Fitting an antibody to a cyanobacterial SPOR domain-containing protein

The site considered here, on a SPOR domain-containing protein from Cyanobacteriota, posed a problem of mixed chemistry. Across a helix and its neighbouring strands and loop, hydrophobic side chains lay among charged and polar ones. Covering a greasy surface is generally favorable, but taking water away from a polar group is costly unless the binder supplies a new partner for it.

The target sequence was: MTYLEKLNPWCIVGLLPNMQNRIVARFRRRSDAEAHLQVLRRLIPSVSFRLIFDVQLGQQNLTA

The starting design, an antibody Fv made of heavy-chain and light-chain variable domains, was: VH: QVQLVQSGAEVKKPGSSVKVSCKASGGSPNITMDHWVRQAPGQGLEWMGGIVMIYDLVDYNQRFKGRVTITADESTSTAYMELSSLRSEDTAVYYCARDSDRDPSSGYFAYWGQGTLVTVSS VL: DIVMTQTPLSLSVTPGQPASISCRSSQSLLDSDGDTYLHWYLQKPGQSPQLLIYFVSNRDSGVPDRFSGSGSGTDFTLKISRVEAEDVGVYYCMQTLAADRTFGQGTKLEIK

A model of the two together, with the target as the first chain:
Amino acid sequence: MTYLEKLNPWCIVGLLPNMQNRIVARFRRRSDAEAHLQVLRRLIPSVSFRLIFDVQLGQQNLTA
Amino acid sequence: QVQLVQSGAEVKKPGSSVKVSCKASGGSPNITMDHWVRQAPGQGLEWMGGIVMIYDLVDYNQRFKGRVTITADESTSTAYMELSSLRSEDTAVYYCARDSDRDPSSGYFAYWGQGTLVTVSS
Amino acid sequence: DIVMTQTPLSLSVTPGQPASISCRSSQSLLDSDGDTYLHWYLQKPGQSPQLLIYFVSNRDSGVPDRFSGSGSGTDFTLKISRVEAEDVGVYYCMQTLAADRTFGQGTKLEIK
């Protein structure tokens, strides 16, 4: 986990049409993440976006 | 003030591909989406798809999915639209457009490029 | 897809007279955020489209106040109180509620 990732734990994750999850953006504050999330959902509604608080960045196992 | 400058007119043969560029200058750091809209001679406007450059997230009009590829080079603020397997029906002016950066959730196109005429003929 | 239907498709107006263009959508353009995602563009001869009105009734910067938009749900109107020679071109409504953005067919405005 990089230094920047530790500073910005609020993650917007996109589920792409090919079923892959991708971290799109990270924020220090939840309110900034929520505002950005709303913009993304409007801009590109074909992608399903989720907001998560990533407290276990090194522990998040997407293949488990 | 955002300015969108497109590559020059192209003449192509059927079955080939064309790649049109759209370079953006000016604007704010707010997230936006860049779009491609085409207009066949004497016809209306048809949205082809768009890209959020900073995240490389692409959305296509289903009628063009499979023949259109939208890409970007965020470091040069340039979007690209490539249309493959060209037919004479693809003769059109191709515009790039950008969402309002003051109202990024709106989806309306506040800025437009000058258009690129693509002519497909044998 | 949300179908956008404009009427009339062509309009010939004497300078100084009013003009009215209708746009109807196949479903409501009102979102749960309270905004209605209907916009108007003008394409003057030989030019790129330009934004006139966003969110039904808001004029873009530099658009003369003789242009006004109104409507709700599925039924929208663009009005020009006094048509001038510079207003010639094709007017398009556009919806941005759905993922596939769609335009009306266009309404050509000419000076009589």

Residues are numbered sequentially along each chain, and the antibody's binding loops are called CDRs. Every structure and binding outcome here was computed from a model, and none was measured.

In round 1, the heavy-chain Y55V variant was predicted to associate with the target less readily than the starting design. The substitution replaced a large aromatic side chain in CDR-H2 with a small branched one that cannot form hydrogen bonds. Neither design could be placed reliably on the target, so no particular contact explained the decline. Tyrosine stayed.

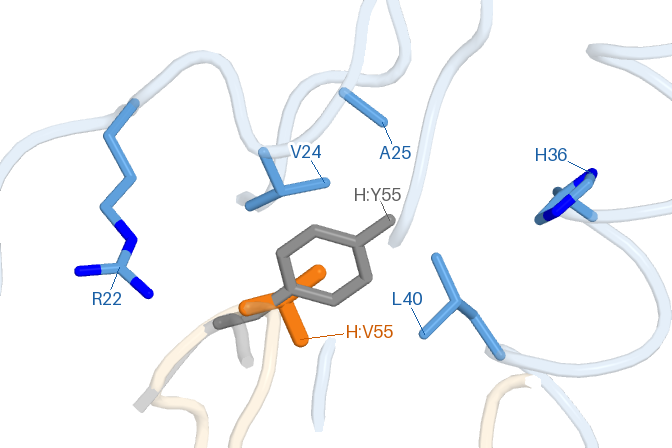
Heavy-chain Y55V, with the old side chain in gray, the new one in orange, and target Arg22, Val24, Ala25, His36 and Leu40 in blue. These views use one predicted model apiece and draw its polar contacts as dashes; a bond that most other predictions lack is treated as absent in the text.

With heavy-chain Y55R present in round 2, the binder's hold was predicted to loosen. Arginine can donate hydrogen bonds, but it is long, flexible and positively charged. The binding geometry was again too uncertain to show which property mattered, and the starting design remained the best design so far.

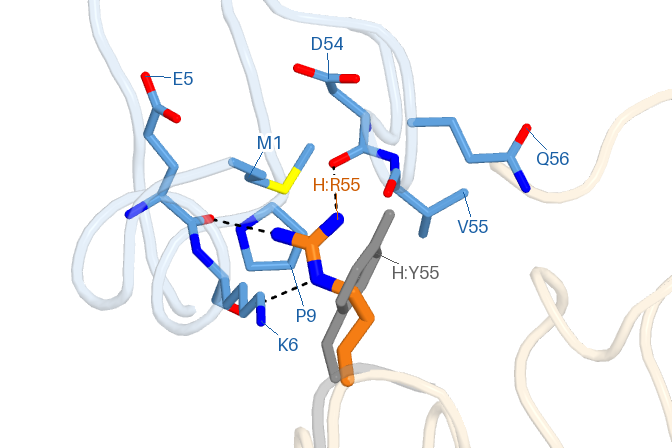
Heavy-chain Y55R, with the old binder laid onto the new pose, near target Glu5, Lys6, Pro9 and Asp54.

Following heavy-chain V52I + light-chain A99G in round 3, the binder was expected to bind more tightly. The model now gave a credible arrangement, in which heavy-chain Ile52 of CDR-H2 rested against target Leu43 and Ile44, while light-chain Gly99 of CDR-L3 grazed target Pro45. Isoleucine's extra carbon may have filled a hydrophobic gap, or glycine may have relieved crowding, but the two effects could not be separated. Both substitutions were carried forward.

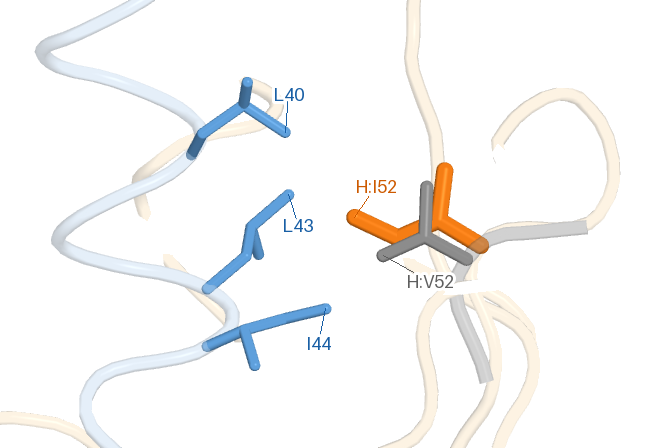
Heavy-chain V52I beside target Leu40, Leu43 and Ile44.

Introducing heavy-chain Y55D in round 4 left predicted affinity about the same. Tyr55 had hydrogen-bonded through its backbone to target Arg22 and through its side chain to target His36, and had lain against target Val24, Ala25, His36 and Leu40. Aspartate kept both bonds but packed against only Val24 and His36, suggesting that the bonds mattered more than the ring. Elsewhere, heavy-chain Leu57 reached target Leu40, heavy-chain Met33 left target Ile44, and heavy-chain Asp59 lost its hydrogen bond to target Ser46. Tyrosine was retained.

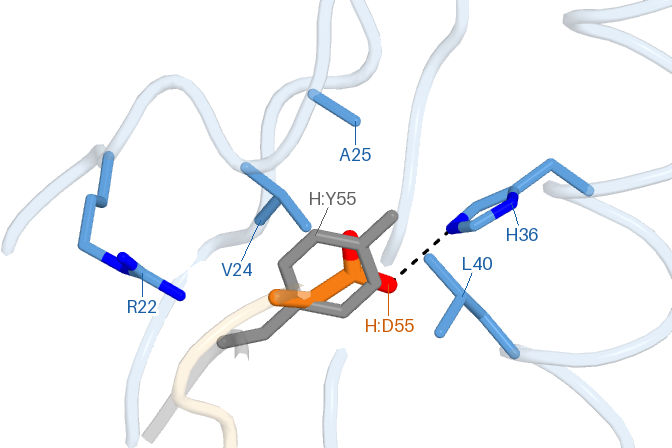
Heavy-chain Y55D among target Arg22, Val24, Ala25, His36 and Leu40.

The light-chain G99L variant of round 5 was predicted to associate less readily than the best design so far. Where glycine had only brushed target Pro45, leucine pressed against both Pro45 and Ser46, while heavy-chain Leu57 lost contact with target Ile44. Bulk against this target loop may have disturbed packing nearby, so added contact need not be a gain. Glycine stayed.

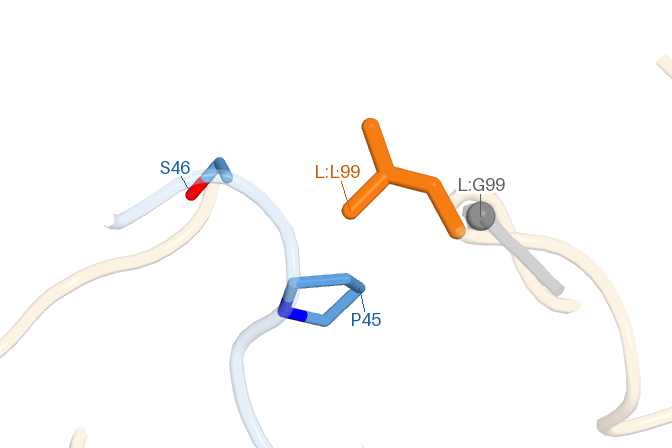
Light-chain G99L next to target Pro45 and Ser46.

With heavy-chain I52E + S105N in round 6, the predicted hold loosened greatly, and the pair was dropped. Ile52 had covered target Leu43 and Ile44, and Ser105 in CDR-H3 had touched target Val39 and Arg42, but the variant had no dependable placement. Burying a charged glutamate against hydrophobic residues was a plausible cause, although asparagine could have contributed.

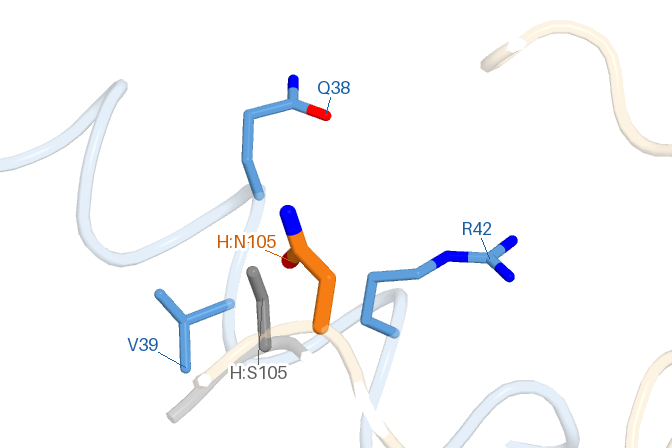
Heavy-chain S105N near target Gln38, Val39 and Arg42.

Following heavy-chain Y55H + V58I in round 7, the binder was expected to bind about as tightly as the best design so far. His55 preserved the hydrogen bonds to target Arg22 and His36 and added one to the backbone of target Val24, perhaps compensating for packing that shrank to Val24 alone. Position 58, also in CDR-H2, stayed peripheral: valine had skimmed target Ile44 and Ser46, and isoleucine skimmed only Ile44. Neither substitution was kept.

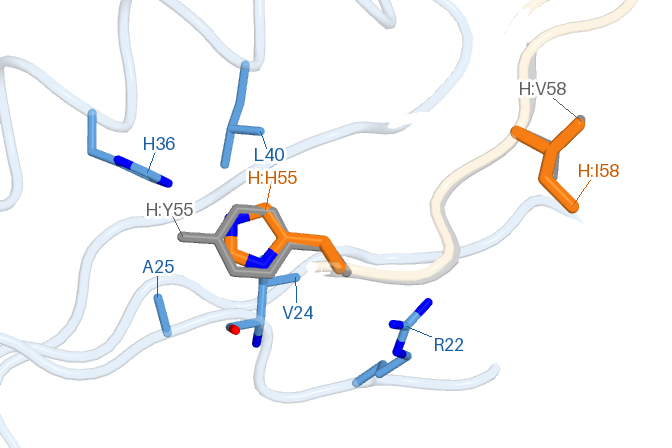
Heavy-chain Y55H + V58I with target Arg22, Val24, Ala25, His36 and Leu40.

Introducing heavy-chain Y55S in round 8 sharply decreased predicted affinity. Tyrosine had spanned the target's strand and helix, whereas the serine variant could not be positioned with confidence. Serine also carries a hydroxyl, but it was probably too short to reach target His36 as tyrosine, aspartate and histidine had, and it offered little surface for packing. It was discarded.

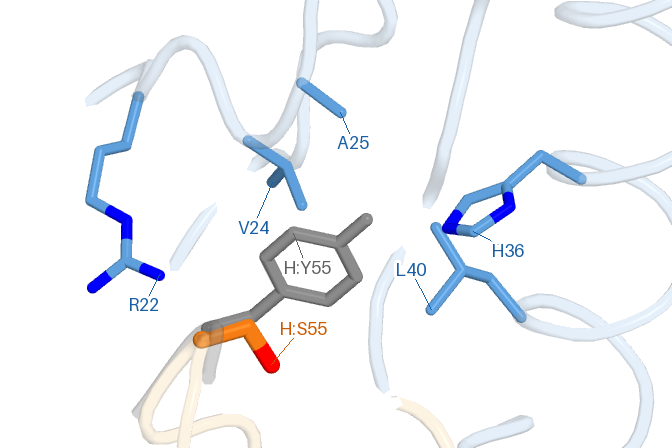
The heavy-chain Y55S variant laid onto the earlier design's pose, with target Arg22, Val24, His36 and Leu40.

In round 9, the heavy-chain M53I variant was predicted to associate about as readily as the best design so far. Although it sat in CDR-H2 beside Ile52, this position made no consistent contact with the target as either methionine or isoleucine, which probably explained the indifference. Methionine remained.

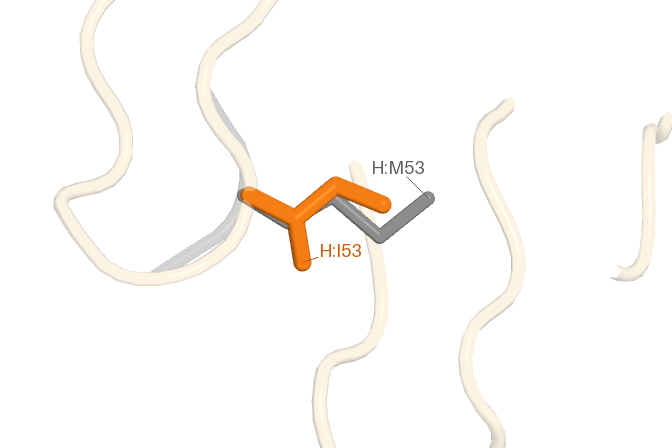
Heavy-chain M53I, with no target residue close enough to be drawn.

With heavy-chain I31W + light-chain D31K in round 10, the modelled hold weakened. In CDR-H1, isoleucine had nestled against target His36, Val39 and Leu40, and the larger tryptophan lost Leu40. In CDR-L1, aspartate had formed a salt bridge with target Arg42, and lysine put a positive charge beside that positive residue instead. Heavy-chain Met33 also lost target Leu43. Repulsion, poorer fit or both could have been responsible, and the pair was rejected.

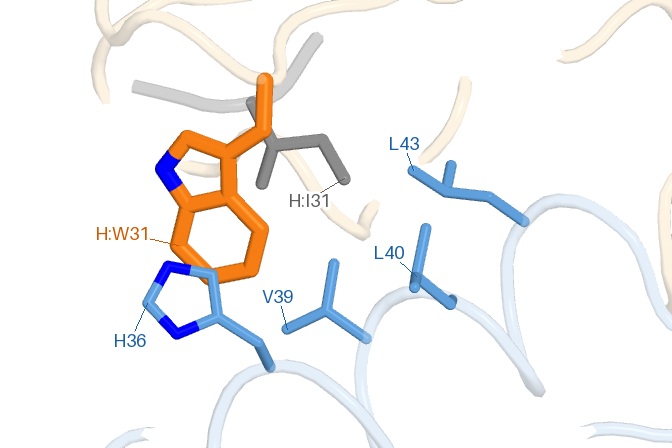
Heavy-chain I31W beside target His36, Val39, Leu40 and Leu43.

Following heavy-chain S105G in round 11, the binder was predicted to bind more tightly. Serine had leaned on target Val39 and Arg42, while glycine made only glancing contact with those residues and Leu43. The contacts alone did not explain the gain, though glycine's backbone freedom may have let CDR-H3 settle more comfortably against the helix. This became the best design so far.

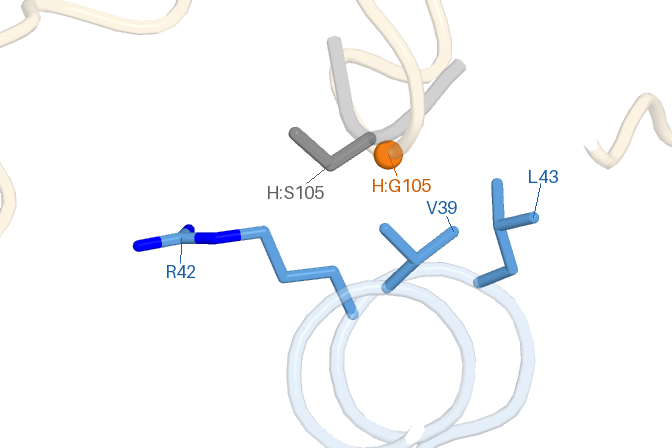
Heavy-chain S105G alongside target Val39, Arg42 and Leu43.

Introducing heavy-chain Y55E in round 12 left computed affinity essentially unchanged. Glutamate gave up tyrosine's packing yet kept the hydrogen bonds to target Arg22 and His36. Every tolerated replacement thus shared the ability to reach and bond with His36. By that reading, valine lacked a polar group, serine lacked reach, and arginine had an unsuitable shape or charge, though valine and arginine were tried only in the starting design. Tyrosine was kept.

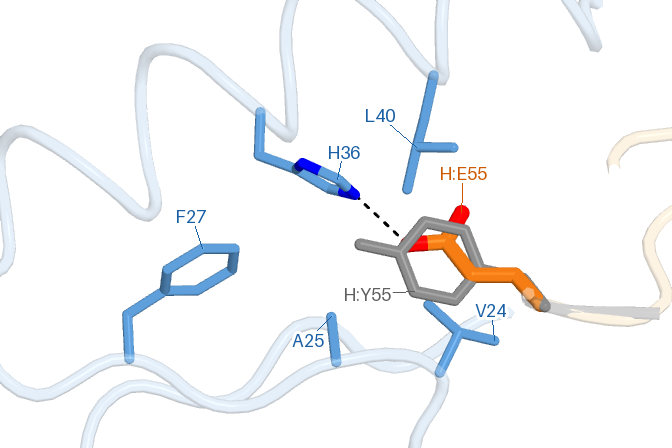
Heavy-chain Y55E among target Val24, Ala25, Phe27, His36 and Leu40.

The heavy-chain G107P variant of round 13 was predicted to associate more readily than the best design so far. Glycine had made no lasting contact, whereas proline set its ring against target Arg42 and Leu43. Arg42 also gained a hydrogen bond from the backbone of heavy-chain Gly105 and a salt bridge with light-chain Asp35. In exchange, heavy-chain Met33, Leu57 and Pro104 lost their packing against target Leu43, Ile44 and Val39, respectively. Proline restricts the backbone and may have held CDR-H3 in a shape suited to Arg42. It was carried forward.

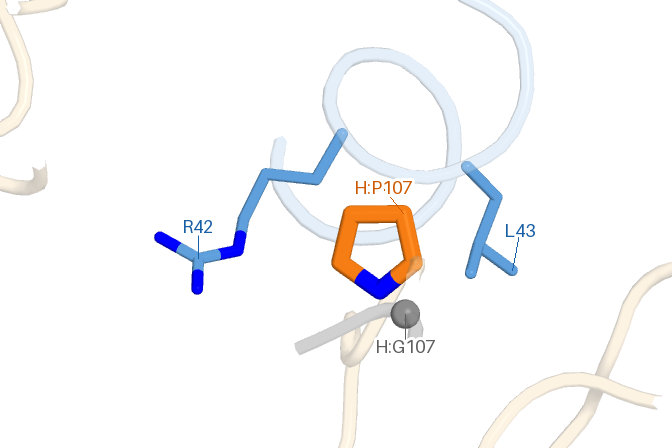
Heavy-chain G107P next to target Arg42 and Leu43.

With heavy-chain D56E + S106A in round 14, the binder's hold was expected to stay much the same. Position 56 in CDR-H2 bonded to target Arg22 through its backbone, which glutamate supplied just as aspartate had. Position 106 in CDR-H3 only grazed target Leu43, before and after. Neither side chain appeared to contribute much, and the pair was not adopted.

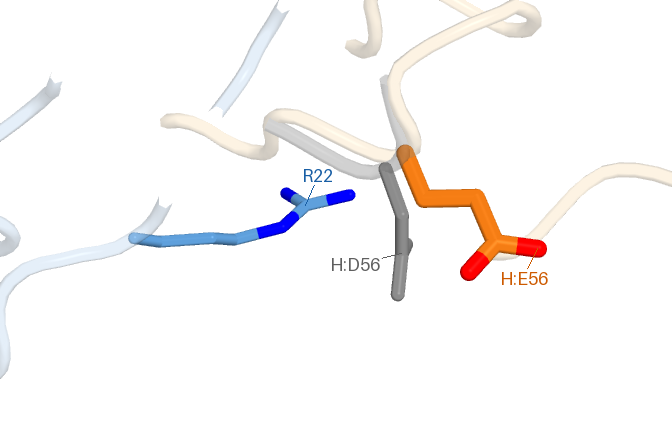
Heavy-chain D56E near target Arg22.

Following heavy-chain G105Q + light-chain G99L in round 15, the binder was predicted to bind less tightly. Gln105 lay against target Val39 but lacked glycine's backbone bond to target Arg42, and Leu99 pressed on target Ser46 where glycine had brushed Pro45 and Ser46. Light-chain Tyr37 stopped packing against Arg42, although heavy-chain Ser106 gained a hydrogen bond to it and heavy-chain Asp99 reached target Leu43. Since G99L alone had already been unfavorable, glutamine could not be assigned the blame. Both glycines stayed.

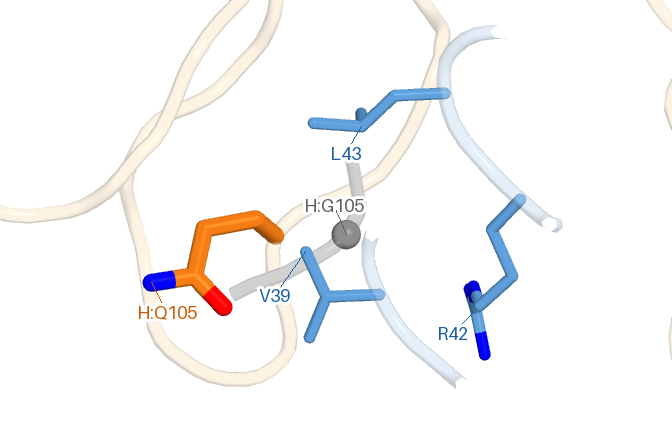
Heavy-chain G105Q beside target Val39, Arg42 and Leu43.

Introducing light-chain Y37F + A98T in round 16 made little difference to predicted affinity. In CDR-L1, phenylalanine lost tyrosine's hydrogen bond to target Arg42 but still lay against that residue, suggesting that the hydroxyl was dispensable. In CDR-L3, threonine scarcely met target Pro45, like alanine before it. Neither was retained.

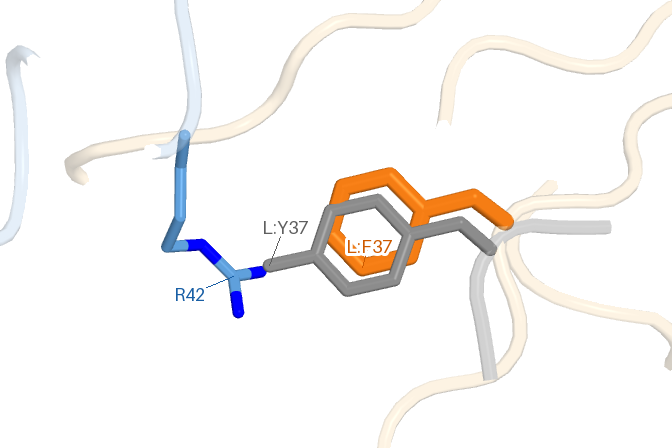
Light-chain Y37F next to target Arg42.

In round 17, the heavy-chain G105S + light-chain G99A variant was predicted to associate about as readily as the best design so far. Both substitutions restored starting residues. Ser105 traded the backbone bond to target Arg42 for packing against target Leu43, Ala99 moved from glycine's faint contacts to resting on target Ser46, and heavy-chain Asp99 also met Leu43. Glycine's earlier advantage at heavy-chain position 105 may have faded once Pro107 shaped the loop, though a paired change could not establish that. The glycines were kept.

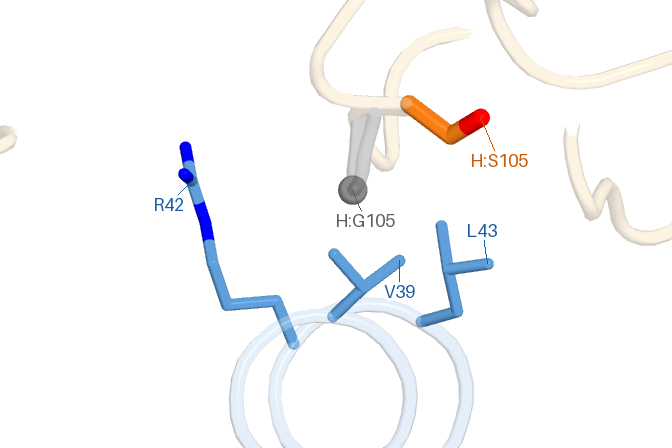
Heavy-chain G105S near target Val39, Arg42 and Leu43.

With light-chain A98V in round 18, the computed hold was about the same. Valine, like alanine, only skimmed target Pro45, so its extra hydrophobic surface apparently found little to cover. Alanine remained.

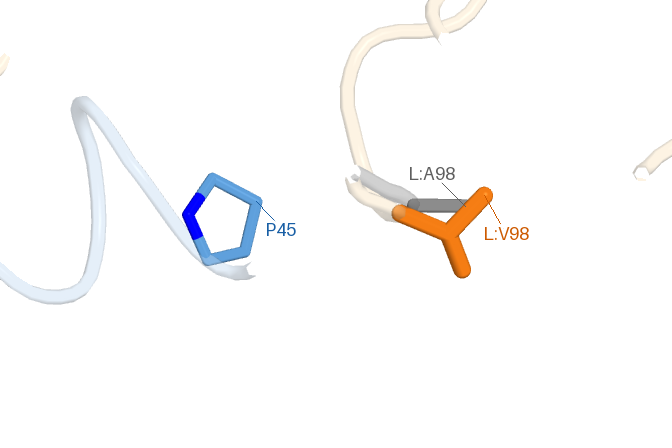
Light-chain A98V beside target Pro45.

The best design overall came from round 13 and carried heavy-chain V52I + S105G + G107P with light-chain A99G. It was predicted to bind far better than the start, with moderate confidence in the modelled interface.

Its sequence was: VH: QVQLVQSGAEVKKPGSSVKVSCKASGGSPNITMDHWVRQAPGQGLEWMGGIIMIYDLVDYNQRFKGRVTITADESTSTAYMELSSLRSEDTAVYYCARDSDRDPGSPYFAYWGQGTLVTVSS VL: DIVMTQTPLSLSVTPGQPASISCRSSQSLLDSDGDTYLHWYLQKPGQSPQLLIYFVSNRDSGVPDRFSGSGSGTDFTLKISRVEAEDVGVYYCMQTLAGDRTFGQGTKLEIK

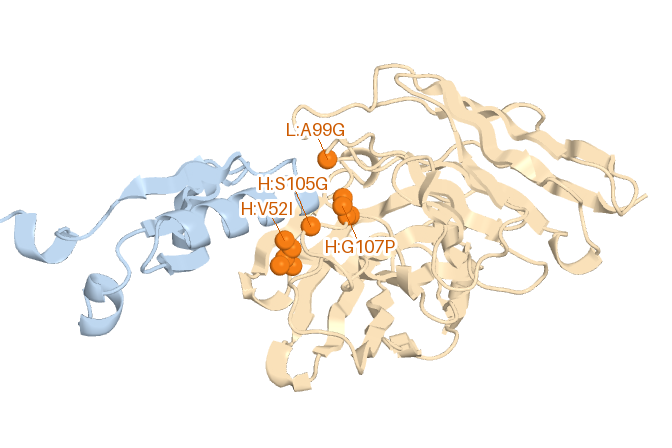
The whole final complex, with the target in pale blue, the binder in pale orange, and side chains that differ from the start as orange spheres.

The predictions favored a binder that gave hydrophobic cover to target Leu43 and Ile44. Heavy-chain Ile52 touched both, with heavy-chain Ile31 and Pro107 on Leu43 and heavy-chain Met33 on Ile44, while heavy-chain Leu57 covered target Val24 and Phe49. Polar groups edged this patch, with heavy-chain Asp59 bonding to target Ser46 and light-chain Arg101 to the backbone of Leu43.

They also favored partners for the target's polar residues. Heavy-chain position 55 appeared to need a side chain able to hydrogen-bond with target His36, and tyrosine, histidine, aspartate and glutamate served about equally, while the backbone at heavy-chain positions 55 and 56 engaged target Arg22. Target Arg42 was best met by acidic light-chain residues, finally Asp33 and Asp35, an aromatic ring at light-chain position 37, and proline at heavy-chain position 107 with a small residue at 105.

The predictions argued against serine, valine or arginine at heavy-chain position 55, and against leucine's bulk at light-chain position 99. Less certainly, because these came only in pairs, they discouraged a charge at heavy-chain position 52, tryptophan at heavy-chain position 31, and a positive side chain facing target Arg42.